User: How can a small helical binder grip a site where exposed hydrophobic side chains lie among glutamines and charged residues? The target is a DUF6415 family natural product biosynthesis protein from Streptomyces celluloflavus.

Target: MSSLAFLPRPDPAKQPVDVATVQRTIDQGRGLRDLPLTMDSLADLERLLRGHITLLLPHAHAATERLPHDSAARHVHISRTEAIERQAEQGLGEGTLSAHVQVAQLARDCQWLLERHQGTEALVRSG

Starting 70-residue minibinder: MARGKLRELKRRLRKPRRSGPSMAQARRLVRRYKEAVETGAFGPRVLDFLLPELQRVVRAAERAERRARA

Co-folded model of the target and the binder:
Amino acid sequence: MSSLAFLPRPDPAKQPVDVATVQRTIDQGRGLRDLPLTMDSLADLERLLRGHITLLLPHAHAATERLPHDSAARHVHISRTEAIERQAEQGLGEGTLSAHVQVAQLARDCQWLLERHQGTEALVRSG
Amino acid sequence: MARGKLRELKRRLRKPRRSGPSMAQARRLVRRYKEAVETGAFGPRVLDFLLPELQRVVRAAERAERRARA
Repeated sequence: MSSLAFLPRPDPAKQPVDVATVQRTIDQGRGLRDLPLTMDSLADLERLLRGHITLLLPHAHAATERLPHDSAARHVHISRTEAIERQAEQGLGEGTLSAHVQVAQLARDCQWLLERHQGTEALVRSG
Repeated sequence: MARGKLRELKRRLRKPRRSGPSMAQARRLVRRYKEAVETGAFGPRVLDFLLPELQRVVRAAERAERRARA
């Protein structure tokens, strides 16, 4: 199985991000929708939002690496991405109320990551 | 005006409780949070700060309710 080690592997920080799809999932998870949410719908949203967070985290880590060492901005980004990772692992909880709050938490975290990604792409393009 | 509502929500979320939060209290706080999101009452930094506190309260209330049933 050593032949797999010779194949180029994709850089996760260069994986494309479908911003419109990610934003749509975020909007569904914020609890701004008037539609009833079942536990099945909440689990689907959790899965989708966790997938988006997994996609975006390498982009956020790469952006953090470009910040000056020992800068306050770098510390804030590291702290926030670590908190996002911990929150994503918590699951829906024991009832429908915690499930709604968990999905809202994932949506807010995903939004933060998406905005950082969009800001980084604008900066790289201009720079 | 929006700042008064934010300060009150922060106070309720951070208030220590001897027996932990009830489910009634947790439902009220979630409703207030959702209203703040829907009305645009708080900025995104504030909402990001409040949401982990809300999650802590809700999970504690659900655990306490489960223990009371046992």

Advisor: It has to cover greasy surface while finding partners for the polar groups it buries. Every structure and outcome here is computed rather than measured.

User: Binder Arg59, in helix 3, hydrogen-bonds to the target's Gln102 and Gly91 backbone. Does predicted binding get worse or better with p.Arg59Lys?

Advisor: Better, most likely, and this candidate becomes the working design. Lysine only grazes target Ser98, and some helix 3 packing is lost. However, binder Arg27 now meets target Leu97, while binder Tyr33 and Lys34 hydrogen-bond to target Gln105 and His100, respectively. Releasing the arginine's bonds may let helix 2 settle against the target.

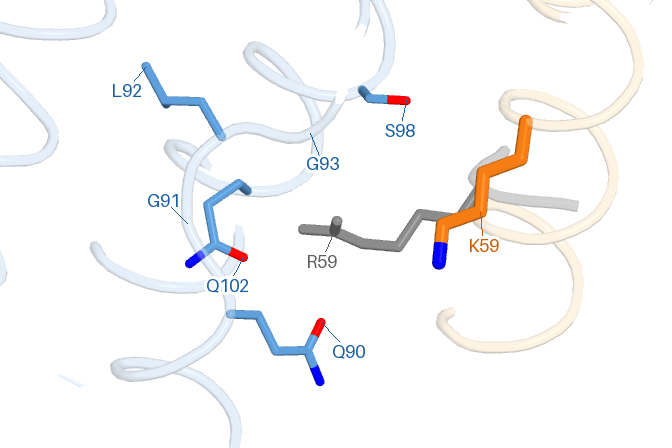
The p.Arg59Lys site, with the old side chain gray, the new one orange and target residues, including Gly91, Ser98 and Gln102, blue. Only one of the repeated predictions is pictured each time, with dashes for its possible hydrogen bonds; only those that persist from model to model count as bonds in the text.

User: Binder Val58 rests against target Leu97 and Ser98. Would p.Val58Ser be a step backward?

Advisor: Yes, predicted binding worsens. Serine touches the same residues, but a small polar group probably covers leucine less well. Binder Lys34 also loses its bond to target His100.

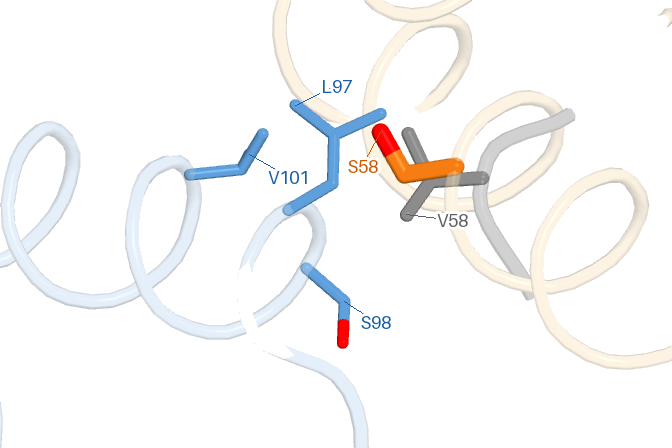
Mutation p.Val58Ser beside target Leu97, Ser98 and Val101.

User: The backbone of binder Pro44 hydrogen-bonds to target Arg108. What is the expected affinity change for p.Pro44Phe?

Advisor: None to speak of, so proline stays. Phenylalanine keeps that bond and adds packing against target Arg80, Arg108 and Trp112, but the extra contact apparently brings no net benefit.

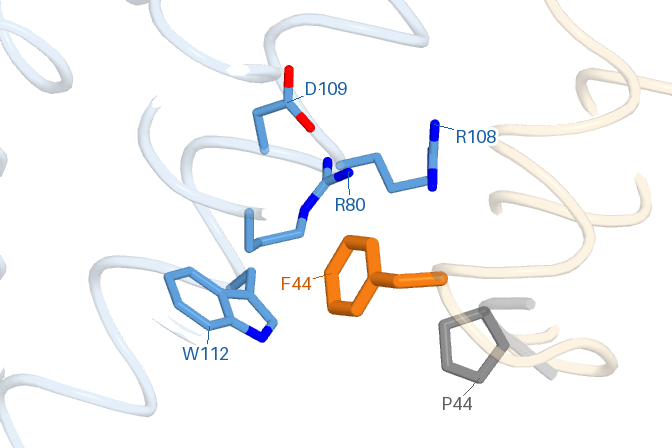
Mutation p.Pro44Phe with target Arg80, Arg108 and Trp112.

User: Binder Gln55 skims target Gln87, Gln90 and Val101. What would you expect p.Gln55Phe to do to binding strength, if anything?

Advisor: Probably nothing, and it is not kept. The ring lies against target Ser98, Val101 and Gln102, and the binder shifts. Gains, including a salt bridge from binder Lys34 to target Asp34, seem to offset contacts lost by binder Arg27, Val30 and Tyr33.

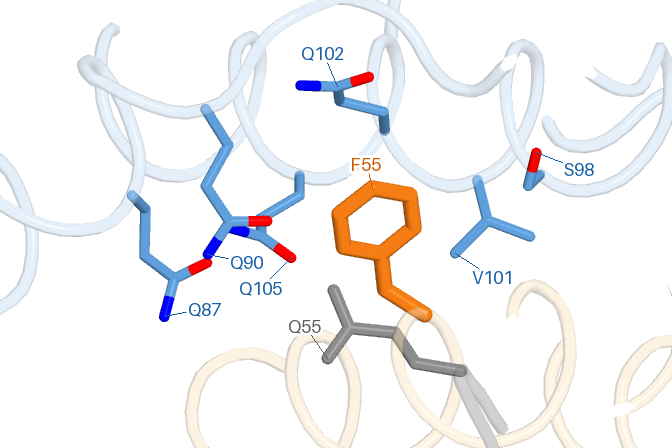
Mutation p.Gln55Phe near target Ser98, Val101 and Gln102.

User: Binder Tyr33 hydrogen-bonds to target Gln105. With p.Tyr33Phe, would you call the result a stronger or weaker binder?

Advisor: Much weaker, by prediction. Phenylalanine makes no lasting target contact, and binder Arg27 and Lys34 lose contacts too. Only the hydroxyl is removed, which suggests its bond helps position helix 2.

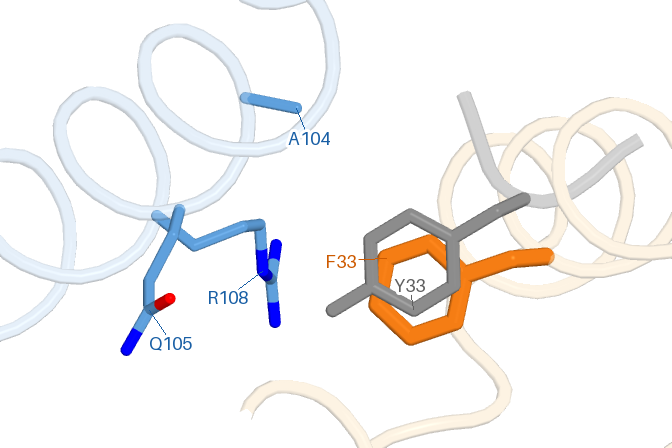
Mutation p.Tyr33Phe with target Ala104, Gln105 and Arg108.

User: Binder Val30 sits against target Leu97 and Val101. Is modelled binding worse or better with p.Val30Ala?

Advisor: Worse, most likely. Alanine reaches only Leu97. Despite new contacts elsewhere, binder Met23 and Arg27 leave that leucine and binder Tyr33 loses its bond. Valine's branches appear to bridge the hydrophobic patch.

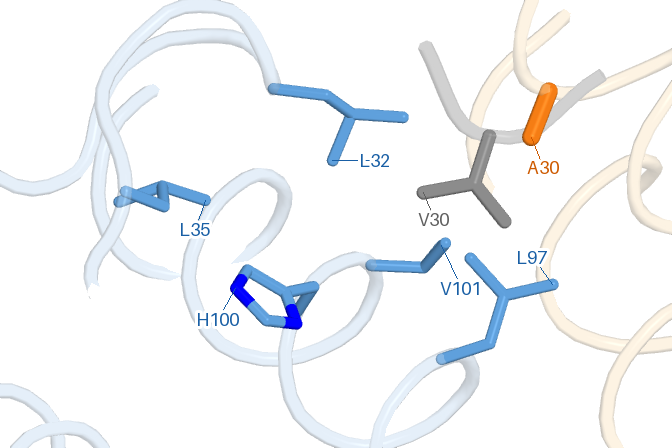
Mutation p.Val30Ala among target Leu97, His100 and Val101.

User: Binder Ala26 just brushes target Leu97. Would p.Ala26Phe set the binder back?

Advisor: Yes, predicted binding worsens greatly. This candidate cannot be placed reliably on the target, so contacts offer no explanation. The ring may simply be too large for the space.

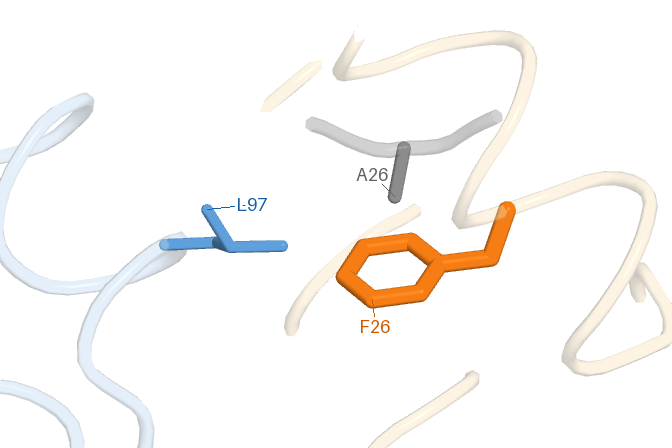
Mutation p.Ala26Phe beside target Leu97.

User: Binder Arg27 lies along target Leu35 and Leu97. How is affinity expected to change with p.Arg27Pro?

Advisor: A large decrease. Proline still touches Leu97 but misses Leu35. It lacks arginine's reach and, having no backbone amide hydrogen, may also disturb helix 2.

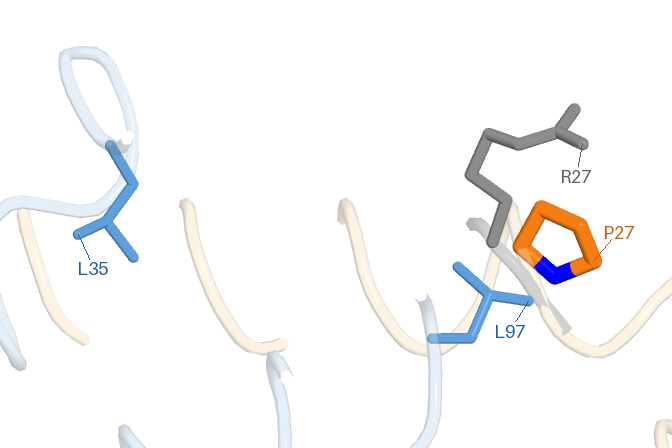
Mutation p.Arg27Pro with target Leu35 and Leu97.

User: Binder Glu62 nestles against target Gly95 and Ser98, hydrogen-bonding to the Leu97 and Ser98 backbone and the Ser98 side chain. What would you expect from p.Glu62Lys, if anything?

Advisor: Probably much weaker binding, with no dependable bound arrangement. The carboxylate likely caps the start of a target helix by accepting bonds from exposed amides, which lysine cannot do.

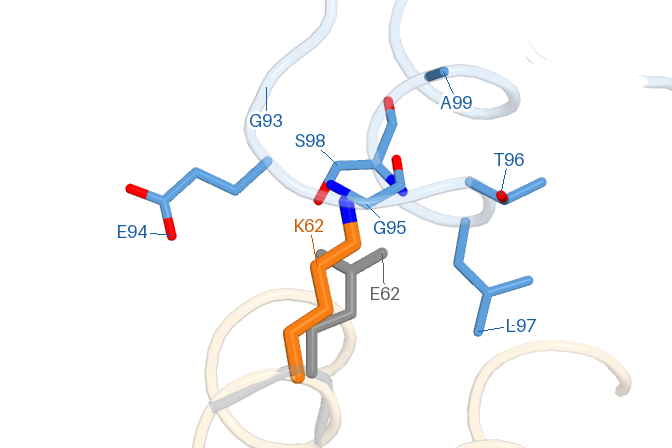
Mutation p.Glu62Lys, overlaid on the working design's pose, with target Gly95, Leu97 and Ser98.

User: Back at binder Arg27, against target Leu35 and Leu97, would p.Arg27Asp make a stronger or weaker binder?

Advisor: Far weaker, as modelled. Aspartate hardly reaches Leu97, and binder Val30, Tyr33 and Val37 each lose a contact. A short, charged side chain seems a poor substitute for arginine's long hydrocarbon stem.

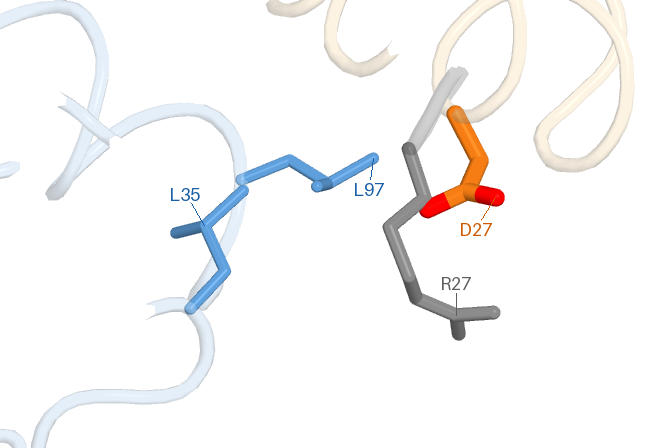
Mutation p.Arg27Asp near target Leu35 and Leu97.

User: Does binding get worse or better with p.Arg27Asn, a neutral replacement beside those same leucines?

Advisor: Much worse, the prediction says. Asparagine only grazes target Leu97, and binder Tyr33 and Lys34 lose their hydrogen bonds, though binder Gln55 gains some. Proline, aspartate and asparagine are all short, pointing to lost reach as a shared problem, although all remove a positive charge too.

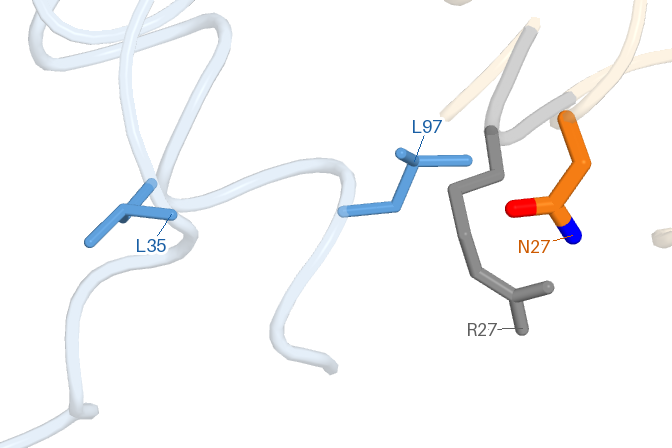
Mutation p.Arg27Asn beside target Leu35 and Leu97.

User: Binder Arg31 lightly touches target Arg33 and Leu35. Would p.Arg31His be a step backward?

Advisor: No, the prediction is more like standing still, and arginine stays. Histidine finds no steady partner, suggesting those light contacts matter little.

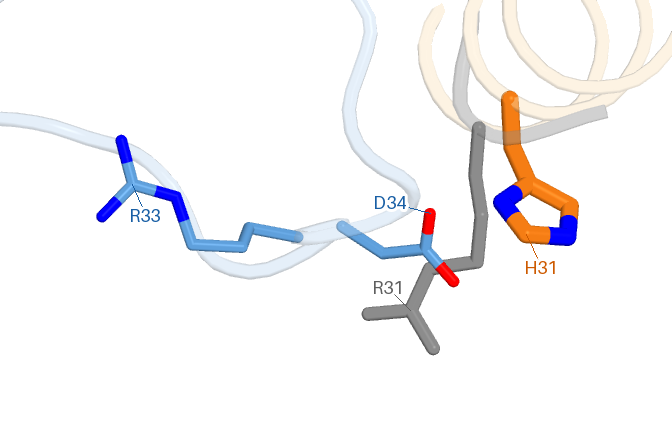
Mutation p.Arg31His with target Arg33 and Asp34.

User: What affinity change is expected for p.Arg31Lys, at that same loosely engaged arginine?

Advisor: A decrease. Lysine also lacks a steady partner, so local contacts don't explain why it differs from histidine. The cause may be indirect, since binder Arg27 and Lys34 lose contacts with target Leu97 and His100.

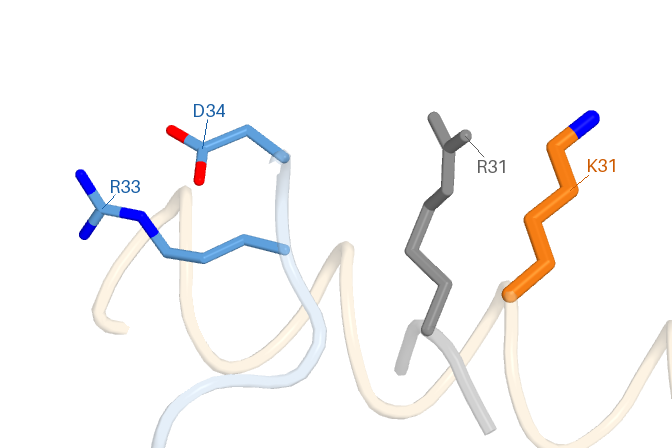
Mutation p.Arg31Lys near target Arg33 and Asp34.

User: Binder Leu54 presses against target Val101. What do you expect p.Leu54His to do to binding?

Advisor: Probably weaken it sharply, and no trustworthy placement emerges. A polar ring likely suits valine poorly and may upset packing between the binder's helices.

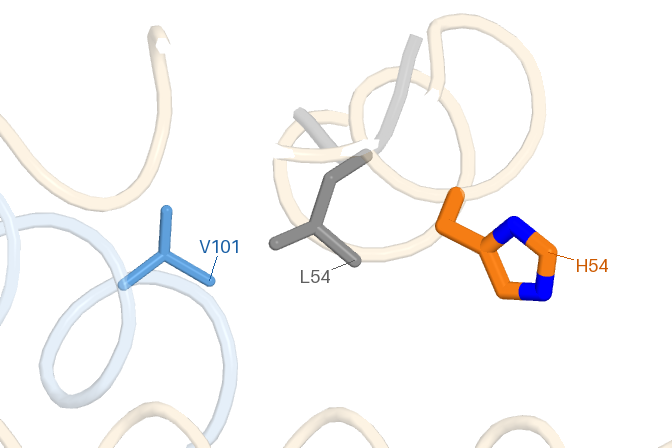
Mutation p.Leu54His, overlaid on the working design's pose, with target Val101.

User: If p.Leu54Asn replaced that leucine against target Val101, would the binder be stronger or weaker?

Advisor: Predicted to be far weaker, again without a reliable placement. Polar replacements of different shapes both fare badly, suggesting this position needs hydrophobic bulk.

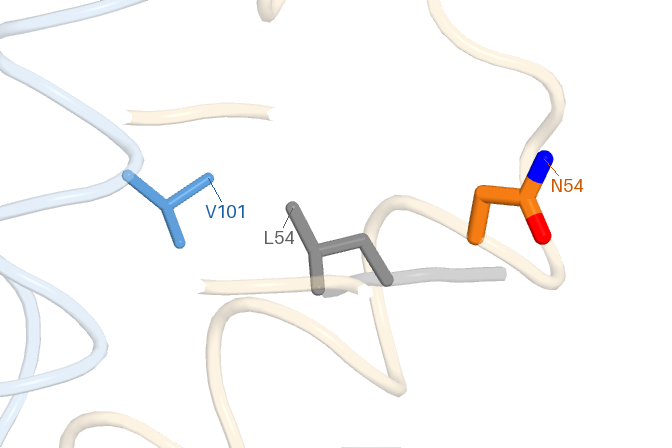
Mutation p.Leu54Asn, superimposed on the working design's pose, beside target Val101.

User: Binder Asp48 forms a salt bridge with target Arg108. Does predicted binding get worse or better with p.Asp48Glu?

Advisor: Much better, most likely, and this candidate becomes the working design. Glutamate gives up that bridge and only brushes target Ala83 and Arg86, while binder Pro44 loses its backbone bond. Elsewhere, binder Glu38 gains a salt bridge with target Arg30. That pairing may help secure helix 2, though the contacts don't fully explain so large a gain.

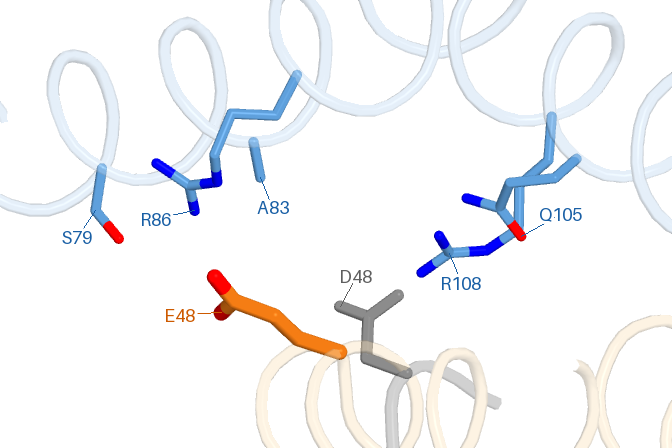
Mutation p.Asp48Glu with target Ala83, Arg86 and Arg108.

User: Which design comes out best overall?

Advisor: The one carrying p.Arg59Lys and p.Asp48Glu. It is predicted to bind far better than the start, with a confidently modelled interface.

Final design: MARGKLRELKRRLRKPRRSGPSMAQARRLVRRYKEAVETGAFGPRVLEFLLPELQRVVKAAERAERRARA

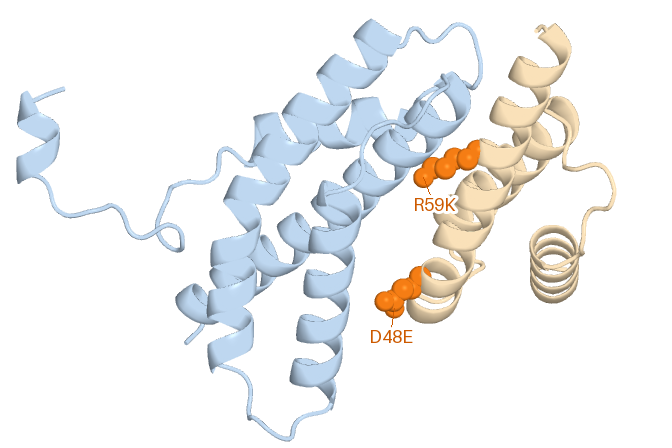
The whole final complex, with the target pale blue, the binder pale orange and the side chains changed by p.Arg59Lys and p.Asp48Glu as orange spheres.

User: What does this target want from a binder?

Advisor: The predictions favor hydrophobic cover over target Leu97 and Val101, supplied by binder Met23, Val30, Leu54, Val58 and the long stem of Arg27, with a small residue at position 26. Around that patch, they favor the binder's Tyr33 hydroxyl for target Gln105 and its Glu62 carboxylate for the target backbone at Leu97 and Ser98. In the final model, binder Lys34 also bonds to target His100, and binder Arg31, Glu38 and Arg66 pair with target Asp34, Arg30 and Glu94, respectively. Binder Lys59 and Glu48 are favored despite touching little, apparently through contacts formed elsewhere.

In the binder, the predictions argue against shortening positions 27 or 30, a bulky ring at 26, lysine at 31, removing the hydroxyl at 33, polar residues at 54 or 58, and reversing the charge at 62. Extra aromatic contact at 44 or 55 brings no expected gain.